The target was a WXG100 family type VII secretion target from Arachnia.

Target sequence: MSSNSYSAGAGAILAGADASATARNEVQSSISAVDSSAQAVRGGWESPASRAMLETVARWRESAEGVNNELNNFEANLRSTQTDYNAAEDEHQSTFQSISSRMG

Starting minibinder: DEEEEEEEEEKEKALKALIKALKKEIKAQKKLWKASEKLKAKTEKVKEELEEEGDDEEAVEKLEEAKEGADKSYETIKEIREVMVKVLKELQ

Predicted complex (target, then binder):
Amino acid sequence: MSSNSYSAGAGAILAGADASATARNEVQSSISAVDSSAQAVRGGWESPASRAMLETVARWRESAEGVNNELNNFEANLRSTQTDYNAAEDEHQSTFQSISSRMG
Amino acid sequence: DEEEEEEEEEKEKALKALIKALKKEIKAQKKLWKASEKLKAKTEKVKEELEEEGDDEEAVEKLEEAKEGADKSYETIKEIREVMVKVLKELQ
Repeated sequence: MSSNSYSAGAGAILAGADASATARNEVQSSISAVDSSAQAVRGGWESPASRAMLETVARWRESAEGVNNELNNFEANLRSTQTDYNAAEDEHQSTFQSISSRMG
Repeated sequence: DEEEEEEEEEKEKALKALIKALKKEIKAQKKLWKASEKLKAKTEKVKEELEEEGDDEEAVEKLEEAKEGADKSYETIKEIREVMVKVLKELQ
């Protein structure tokens, strides 16, 4: 059950989906932190430099949001794959149980 | 048998979709990495200008926090990329 030979398909898919969701949350926290820090600089120090930094932060946020979008897509694909695998396993398991009953 | 062939086809289709999604994710990660490097460079330049014009201790601290946020996002990208590769290897 908890051995190194744990099923790679089912366990790995769910672990990957969970890791993707966690990474999305961590990237979102970074976006919030960077935005908060940039706004604090602007509020405390008005200058061409602080305005240029806000522009750079906006471009950085766009890139981070792009990562989050793709993490969401990857997570969704993994969870959909798990659902398809579960359905296929249920069908295969049902066939195996039927064969076992005939033999037993 | 036909049931196992159908299962293998569905697994191959899912794997192909996951590989395509991974390639898109890696591309997005590359964009974020480049943007993070630009943010860190710009933040450092602004910090130098602040120190030259006279210290603003609060602004310098906030610039360091912005750099730390970008660094955290980069570490997150490295970690999830390794997980994504591992998932694909285990499905093959």

Every structure and binding outcome here came from computation, not experiment.

The first step, A14K/L32N, likely made the binder tighter than the starting design. Binder Ala14 had rested on target Thr81, whereas the longer, positive lysine formed a salt bridge with target Asp84. Binder Leu32 had lain against target Trp60, Ser63, Ala64 and Val67, and asparagine traded that broad contact for a hydrogen bond to Ser63. Either new pairing could have supplied the gain, and this design became the template.

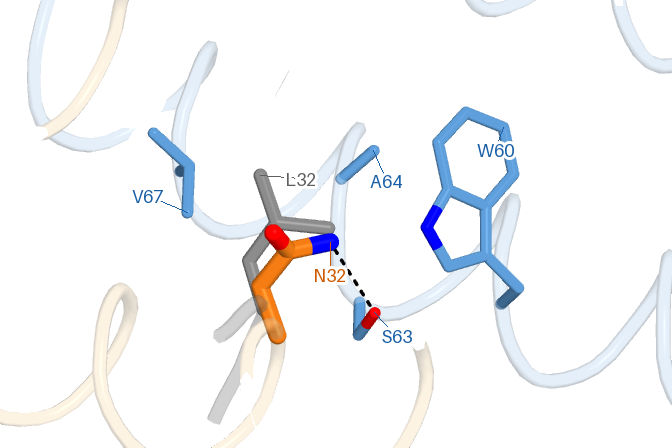
L32N beside target Trp60, Ser63, Ala64 and Val67, with the old side chain gray, the new one orange and target residues blue. Here and below, any dashes link polar atoms that lie close in one sampled model; the text follows the consensus of the predictions, so the two can differ.

Model output for I80N: binding about the same as the template's. Binder Ile80 had nestled among target Ala19, Ser20, Ala23 and Leu71. Asparagine kept the Ala23 contact and hydrogen-bonded to the backbone of Ala19, which may have offset the lost hydrophobic packing. The template kept isoleucine.

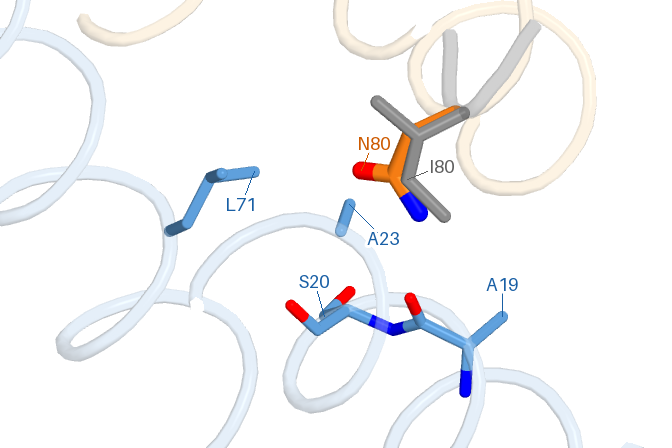
I80N with target Ala19, Ser20, Ala23 and Leu71.

With N32K, predicted binding came out far weaker than for the template. The binder could no longer be placed reliably, so there were no new contacts to read. Leucine and the Ser63-bonding asparagine had both fitted here, suggesting that lysine was too long, or its charge too costly, beside the target's Trp60 and Val67. The swap was dropped.

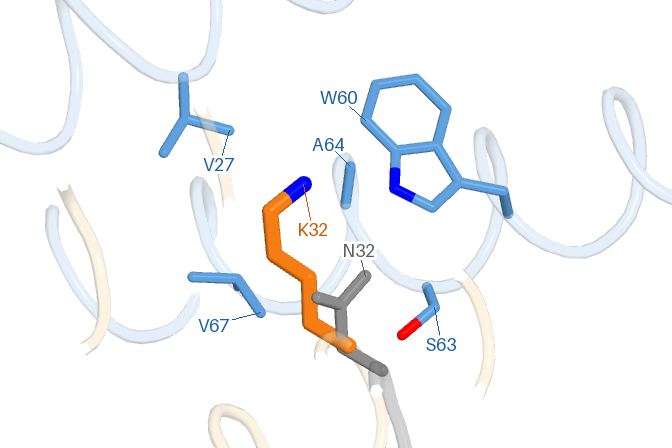
N32K near target Trp60, Ser63, Ala64 and Val67.

S36I/K42I likely loosened binding relative to the template. Binder Ser36 had hydrogen-bonded to target Trp60, which isoleucine could only lean against. At binder position 42, isoleucine kept lysine's contacts with target Met53 and Thr56 and added Ala52. The extra hydrophobic contact perhaps failed to repay the lost bond, though neither swap was tested alone. Neither was kept.

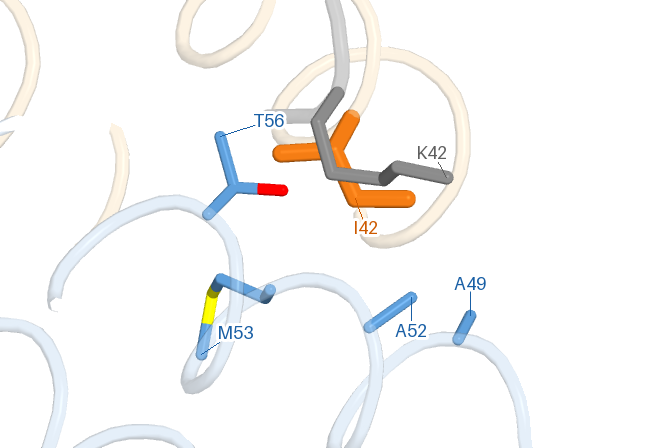
K42I with target Ala49, Ala52, Met53 and Thr56.

For E90L, the model indicated improved binding, and the swap joined the template. Binder Glu90 had sat against target Ala12, while leucine only grazed it, so the contacts did not explain the gain. Removing a charge beside a nonpolar residue, or leucine's liking for helices, may have helped.

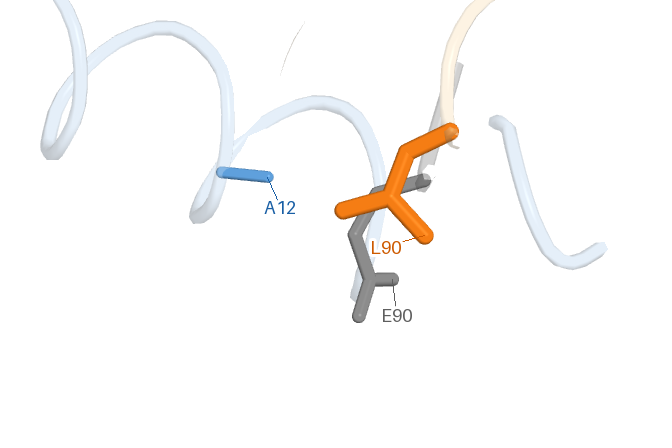
E90L beside target Ala12.

With S73Y, computed binding fell far below the template's. Binder Ser73 had only brushed target Val27, Ser30 and Trp60, whereas tyrosine pressed against Val27, Trp60, Ala64 and Val67. Elsewhere, binder Lys14 lost a hydrogen bond to target Ser80 and binder Ala21 left target Phe74. The ring probably wedged the helices out of position despite its added contacts. Serine stayed.

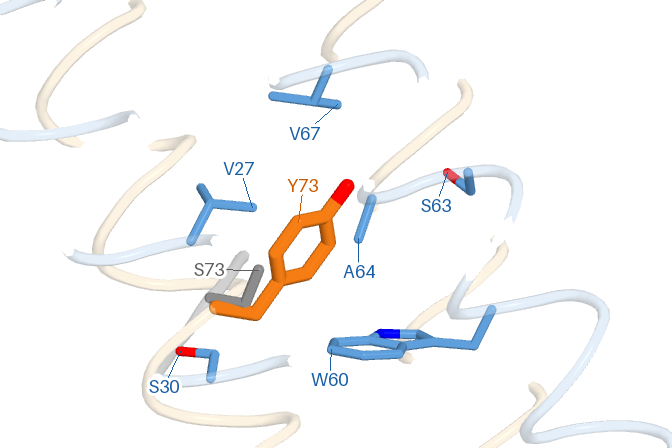
S73Y among target Val27, Ser30, Trp60, Ala64 and Val67.

E44Q/S73H/I77A likely made a far looser binder than the template, and was discarded. No dependable complex emerged. Binder Glu44 had made no consistent target contact, but histidine again put a ring at position 73, and alanine removed the bulk with which binder Ile77 had met target Val27 and Val67. Crowding at one site and a cavity at the other were both plausible causes.

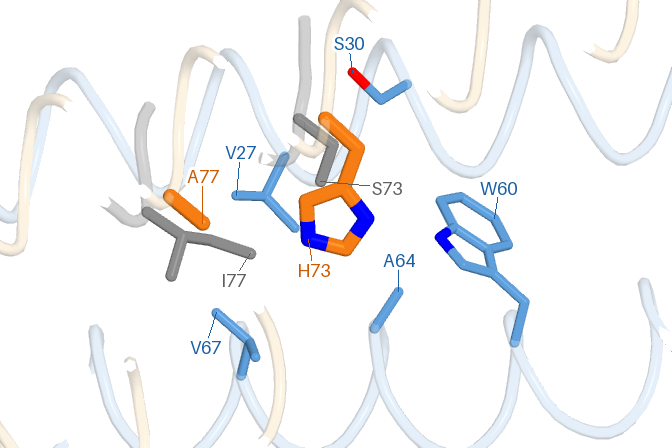
S73H/I77A with target Val27, Ser30, Trp60, Ala64 and Val67.

Model output for N32D/K67F/I80Q: severely impaired binding, so the template stood. Here too the binder's placement was uncertain. Aspartate put a charge where binder Asn32 had bonded to target Ser63, and glutamine brought a longer polar chain into Ile80's niche by target Ala23 and Leu71. Binder Lys67 had lacked a regular partner. The effects could not be separated, although position 32 had now fared badly with either charge.

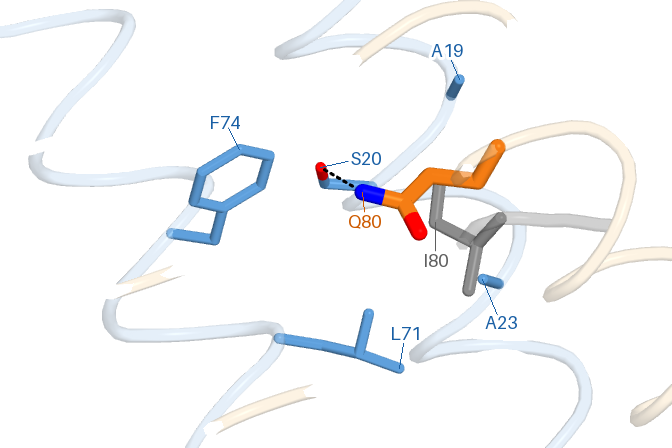
I80Q with target Ala19, Ser20, Ala23, Leu71 and Phe74.

With A21Q/L91Y, binding was predicted to be much weaker than for the template. Binder Ala21 had fitted against target Phe74, but glutamine merely skimmed Asn73, Phe74 and Asn77. Tyrosine at binder position 91 touched target Ile13, as leucine had. Binder Lys14 also lost its bond to target Ser80, and binder Ala70 left target Trp60, hinting that one or both larger side chains had shifted the binder. Both were rejected.

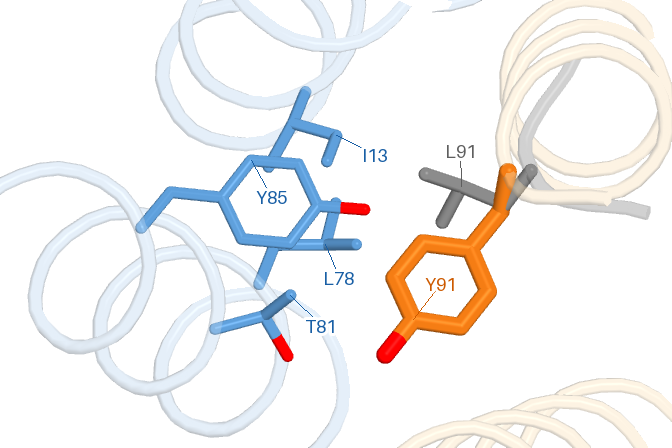
L91Y with target Ile13, Leu78, Thr81 and Tyr85.

A17F/I80F likely left the binder far looser than the template and was not adopted. At binder position 17, phenylalanine lay on target Asn77, which alanine had scarcely reached. At 80, it kept isoleucine's partners and added target Phe74. Yet binder Lys14 and Ala70 again lost their contacts with target Ser80 and Trp60, so the added bulk seemed to disturb the fit farther away.

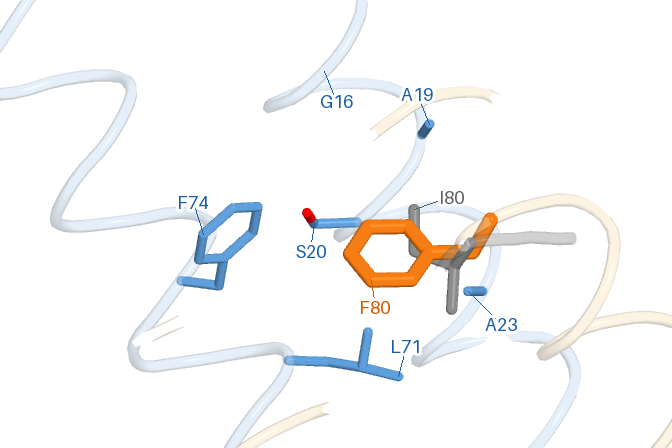
I80F among target Ala19, Ser20, Ala23, Leu71 and Phe74.

For E7S/T76S/M84L, the model indicated impaired binding, and the template was unchanged. Binder position 7 had no lasting target contact either way, and leucine at 84 met target Phe74 as methionine had. Serine kept binder Thr76's hydrogen bond to target Glu26 but lost its packing against Ala23, Glu26 and Val27. That made threonine's missing methyl group the most visible suspect, though it was not isolated.

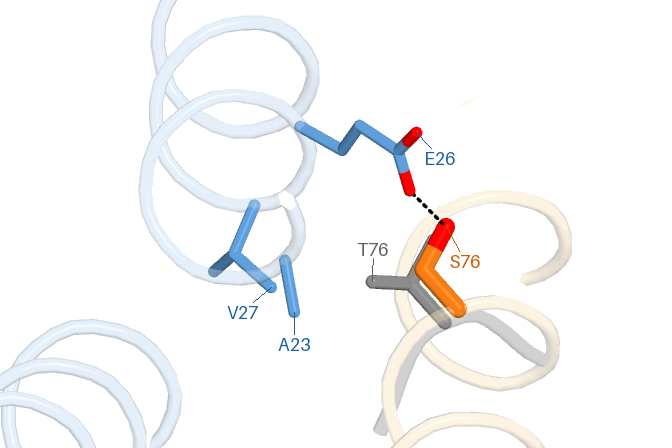
T76S with target Ala23, Glu26 and Val27.

With E49L/E53D, predicted binding came out weaker than for the template. Binder Glu49 had hydrogen-bonded to target Ser47 and touched Ala49, while leucine lay on target Trp45 instead. Binder Glu53 had hydrogen-bonded to Trp45, but the shorter aspartate found no stable partner. This target loop appeared to prefer polar groups with enough reach, and both glutamates stayed.

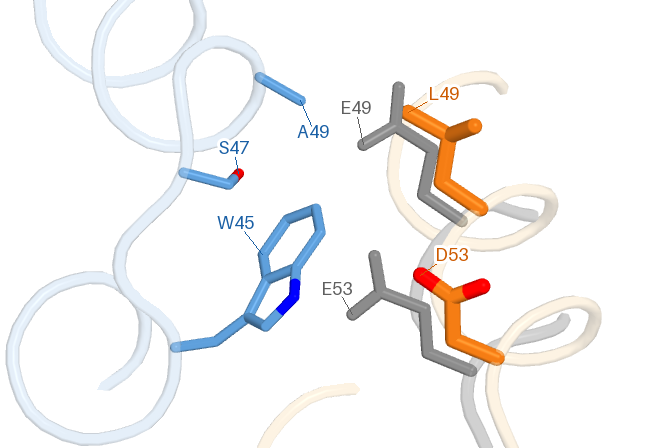
E49L/E53D by target Trp45, Ser47 and Ala49.

K72E/V87N likely made binding far looser than the template's and was set aside. Binder position 72 hardly touched target Ser30 with either charge. Binder Val87 had lightly contacted target Ala12, Gly16 and Leu78, and asparagine lost Leu78. Such small changes did not explain so large a drop. An amide in nonpolar surroundings, or another acid facing an acidic target, may have contributed.

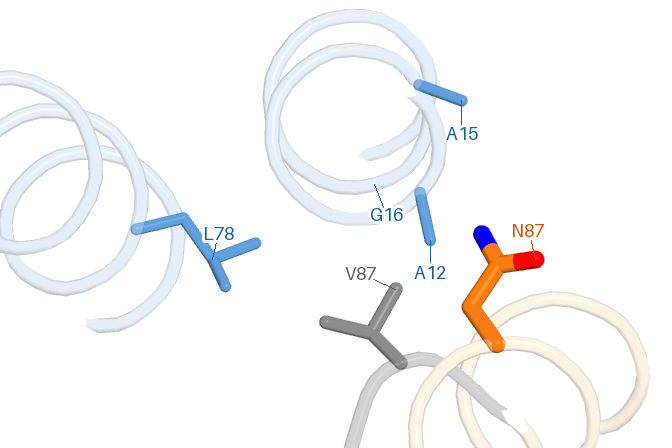
V87N with target Ala12, Ala15, Gly16 and Leu78.

Model output for A66Y/I80V: impaired binding relative to the template, which kept neither swap. Binder Ala66 had only just reached target Val34 and Ser37, whereas tyrosine spread over those and Ala38, Met53 and Val57. Valine at binder position 80 lost target Ser20, and binder Leu63 and Thr76 came off target Val41 and Val27, respectively. Since asparagine had been tolerated at 80, crowding by tyrosine seemed the likelier cause.

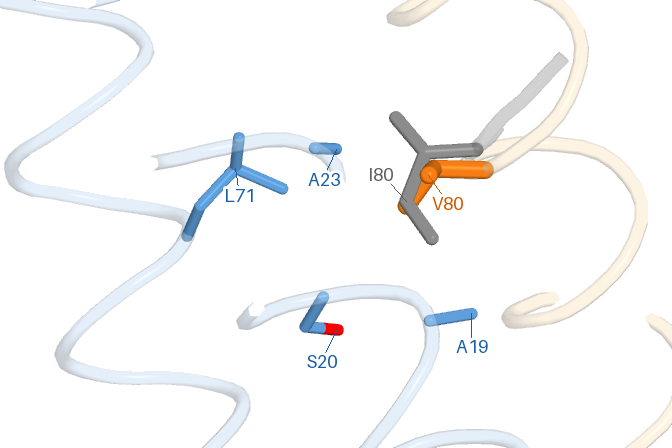
I80V with target Ala19, Ser20, Ala23 and Leu71.

With T43I, computed binding came out stronger, and this became the template. Binder Thr43 had been at the edge of contact with target Met53, and isoleucine settled against it. Replacing a hydroxyl with a slightly longer hydrocarbon branch probably suited methionine's nonpolar side chain. Binder Glu53 also gained packing against target Trp45.

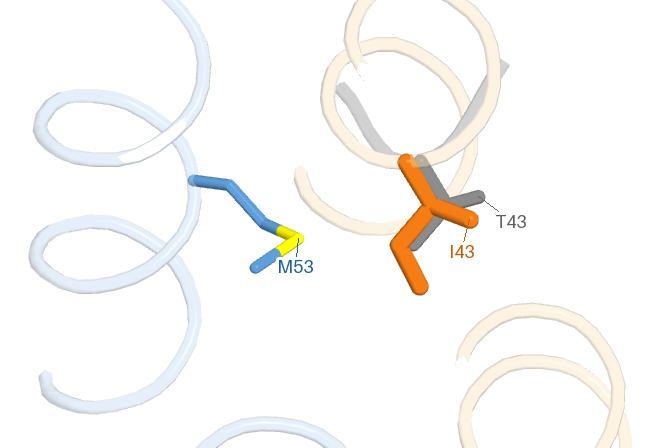
T43I beside target Met53.

A21S/A35I/K38E likely made the binder tighter than the template, and all three swaps were kept. Serine at binder position 21 preserved alanine's contact with target Phe74. Isoleucine at 35 kept target Trp60 and reached Arg59 too. Binder Lys38 had only grazed target Thr56, whereas glutamate formed a salt bridge with Arg59. Engaging that arginine plausibly outweighed the loss of hydrogen bonds from binder Ser36 and Glu65 to target Trp60 and Ser37, though no single swap could be credited.

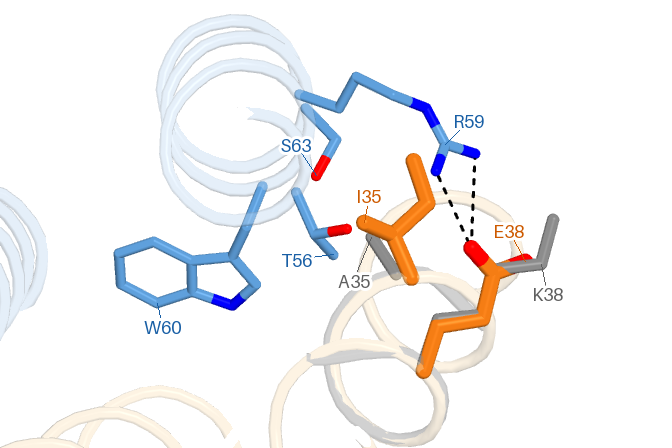
A35I/K38E with target Thr56, Arg59, Trp60 and Ser63.

That design was the best overall, carrying A14K/A21S/L32N/A35I/K38E/T43I/E90L. It had a confidently modelled interface and was predicted to bind far better than the start.

Final sequence: DEEEEEEEEEKEKKLKALIKSLKKEIKAQKKNWKISEELKAKIEKVKEELEEEGDDEEAVEKLEEAKEGADKSYETIKEIREVMVKVLKLLQ

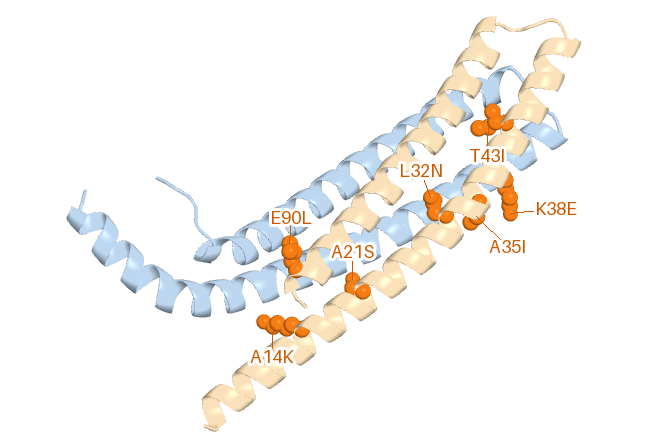
The whole final complex, with the target pale blue, the binder pale orange and side chains that differ from the start as orange spheres.

The predictions favored a long aliphatic face on the binder. Leu18 and Met84 covered target Phe74, Ile35 and Leu39 covered Trp60, and Ile43, Val46 and Leu63 covered Met53. Binder Ile77 met target Val27 and Val67, and Ile80 sat by target Ala23 and Leu71, although asparagine did about as well there. Leucine was preferred to glutamate at binder position 90.

Polar residues were favored where they had a partner within reach: binder Lys14 with target Asp84, Glu38 with Arg59, neutral Asn32 with Ser63, Thr76 with Glu26, and Glu49 and Glu53 at the Trp45 loop.

The predictions argued most directly against a bulky ring at binder position 73 and lysine at 32. Less certainly, because the swaps came in groups, they favored keeping binder positions 17, 21 and 66 small, avoiding aspartate at 32 and aromatics at 80 and 91, and retaining Ile77 and Val87. Modest extensions toward a nearby partner generally fared better than large rings, even when the rings touched more of the target.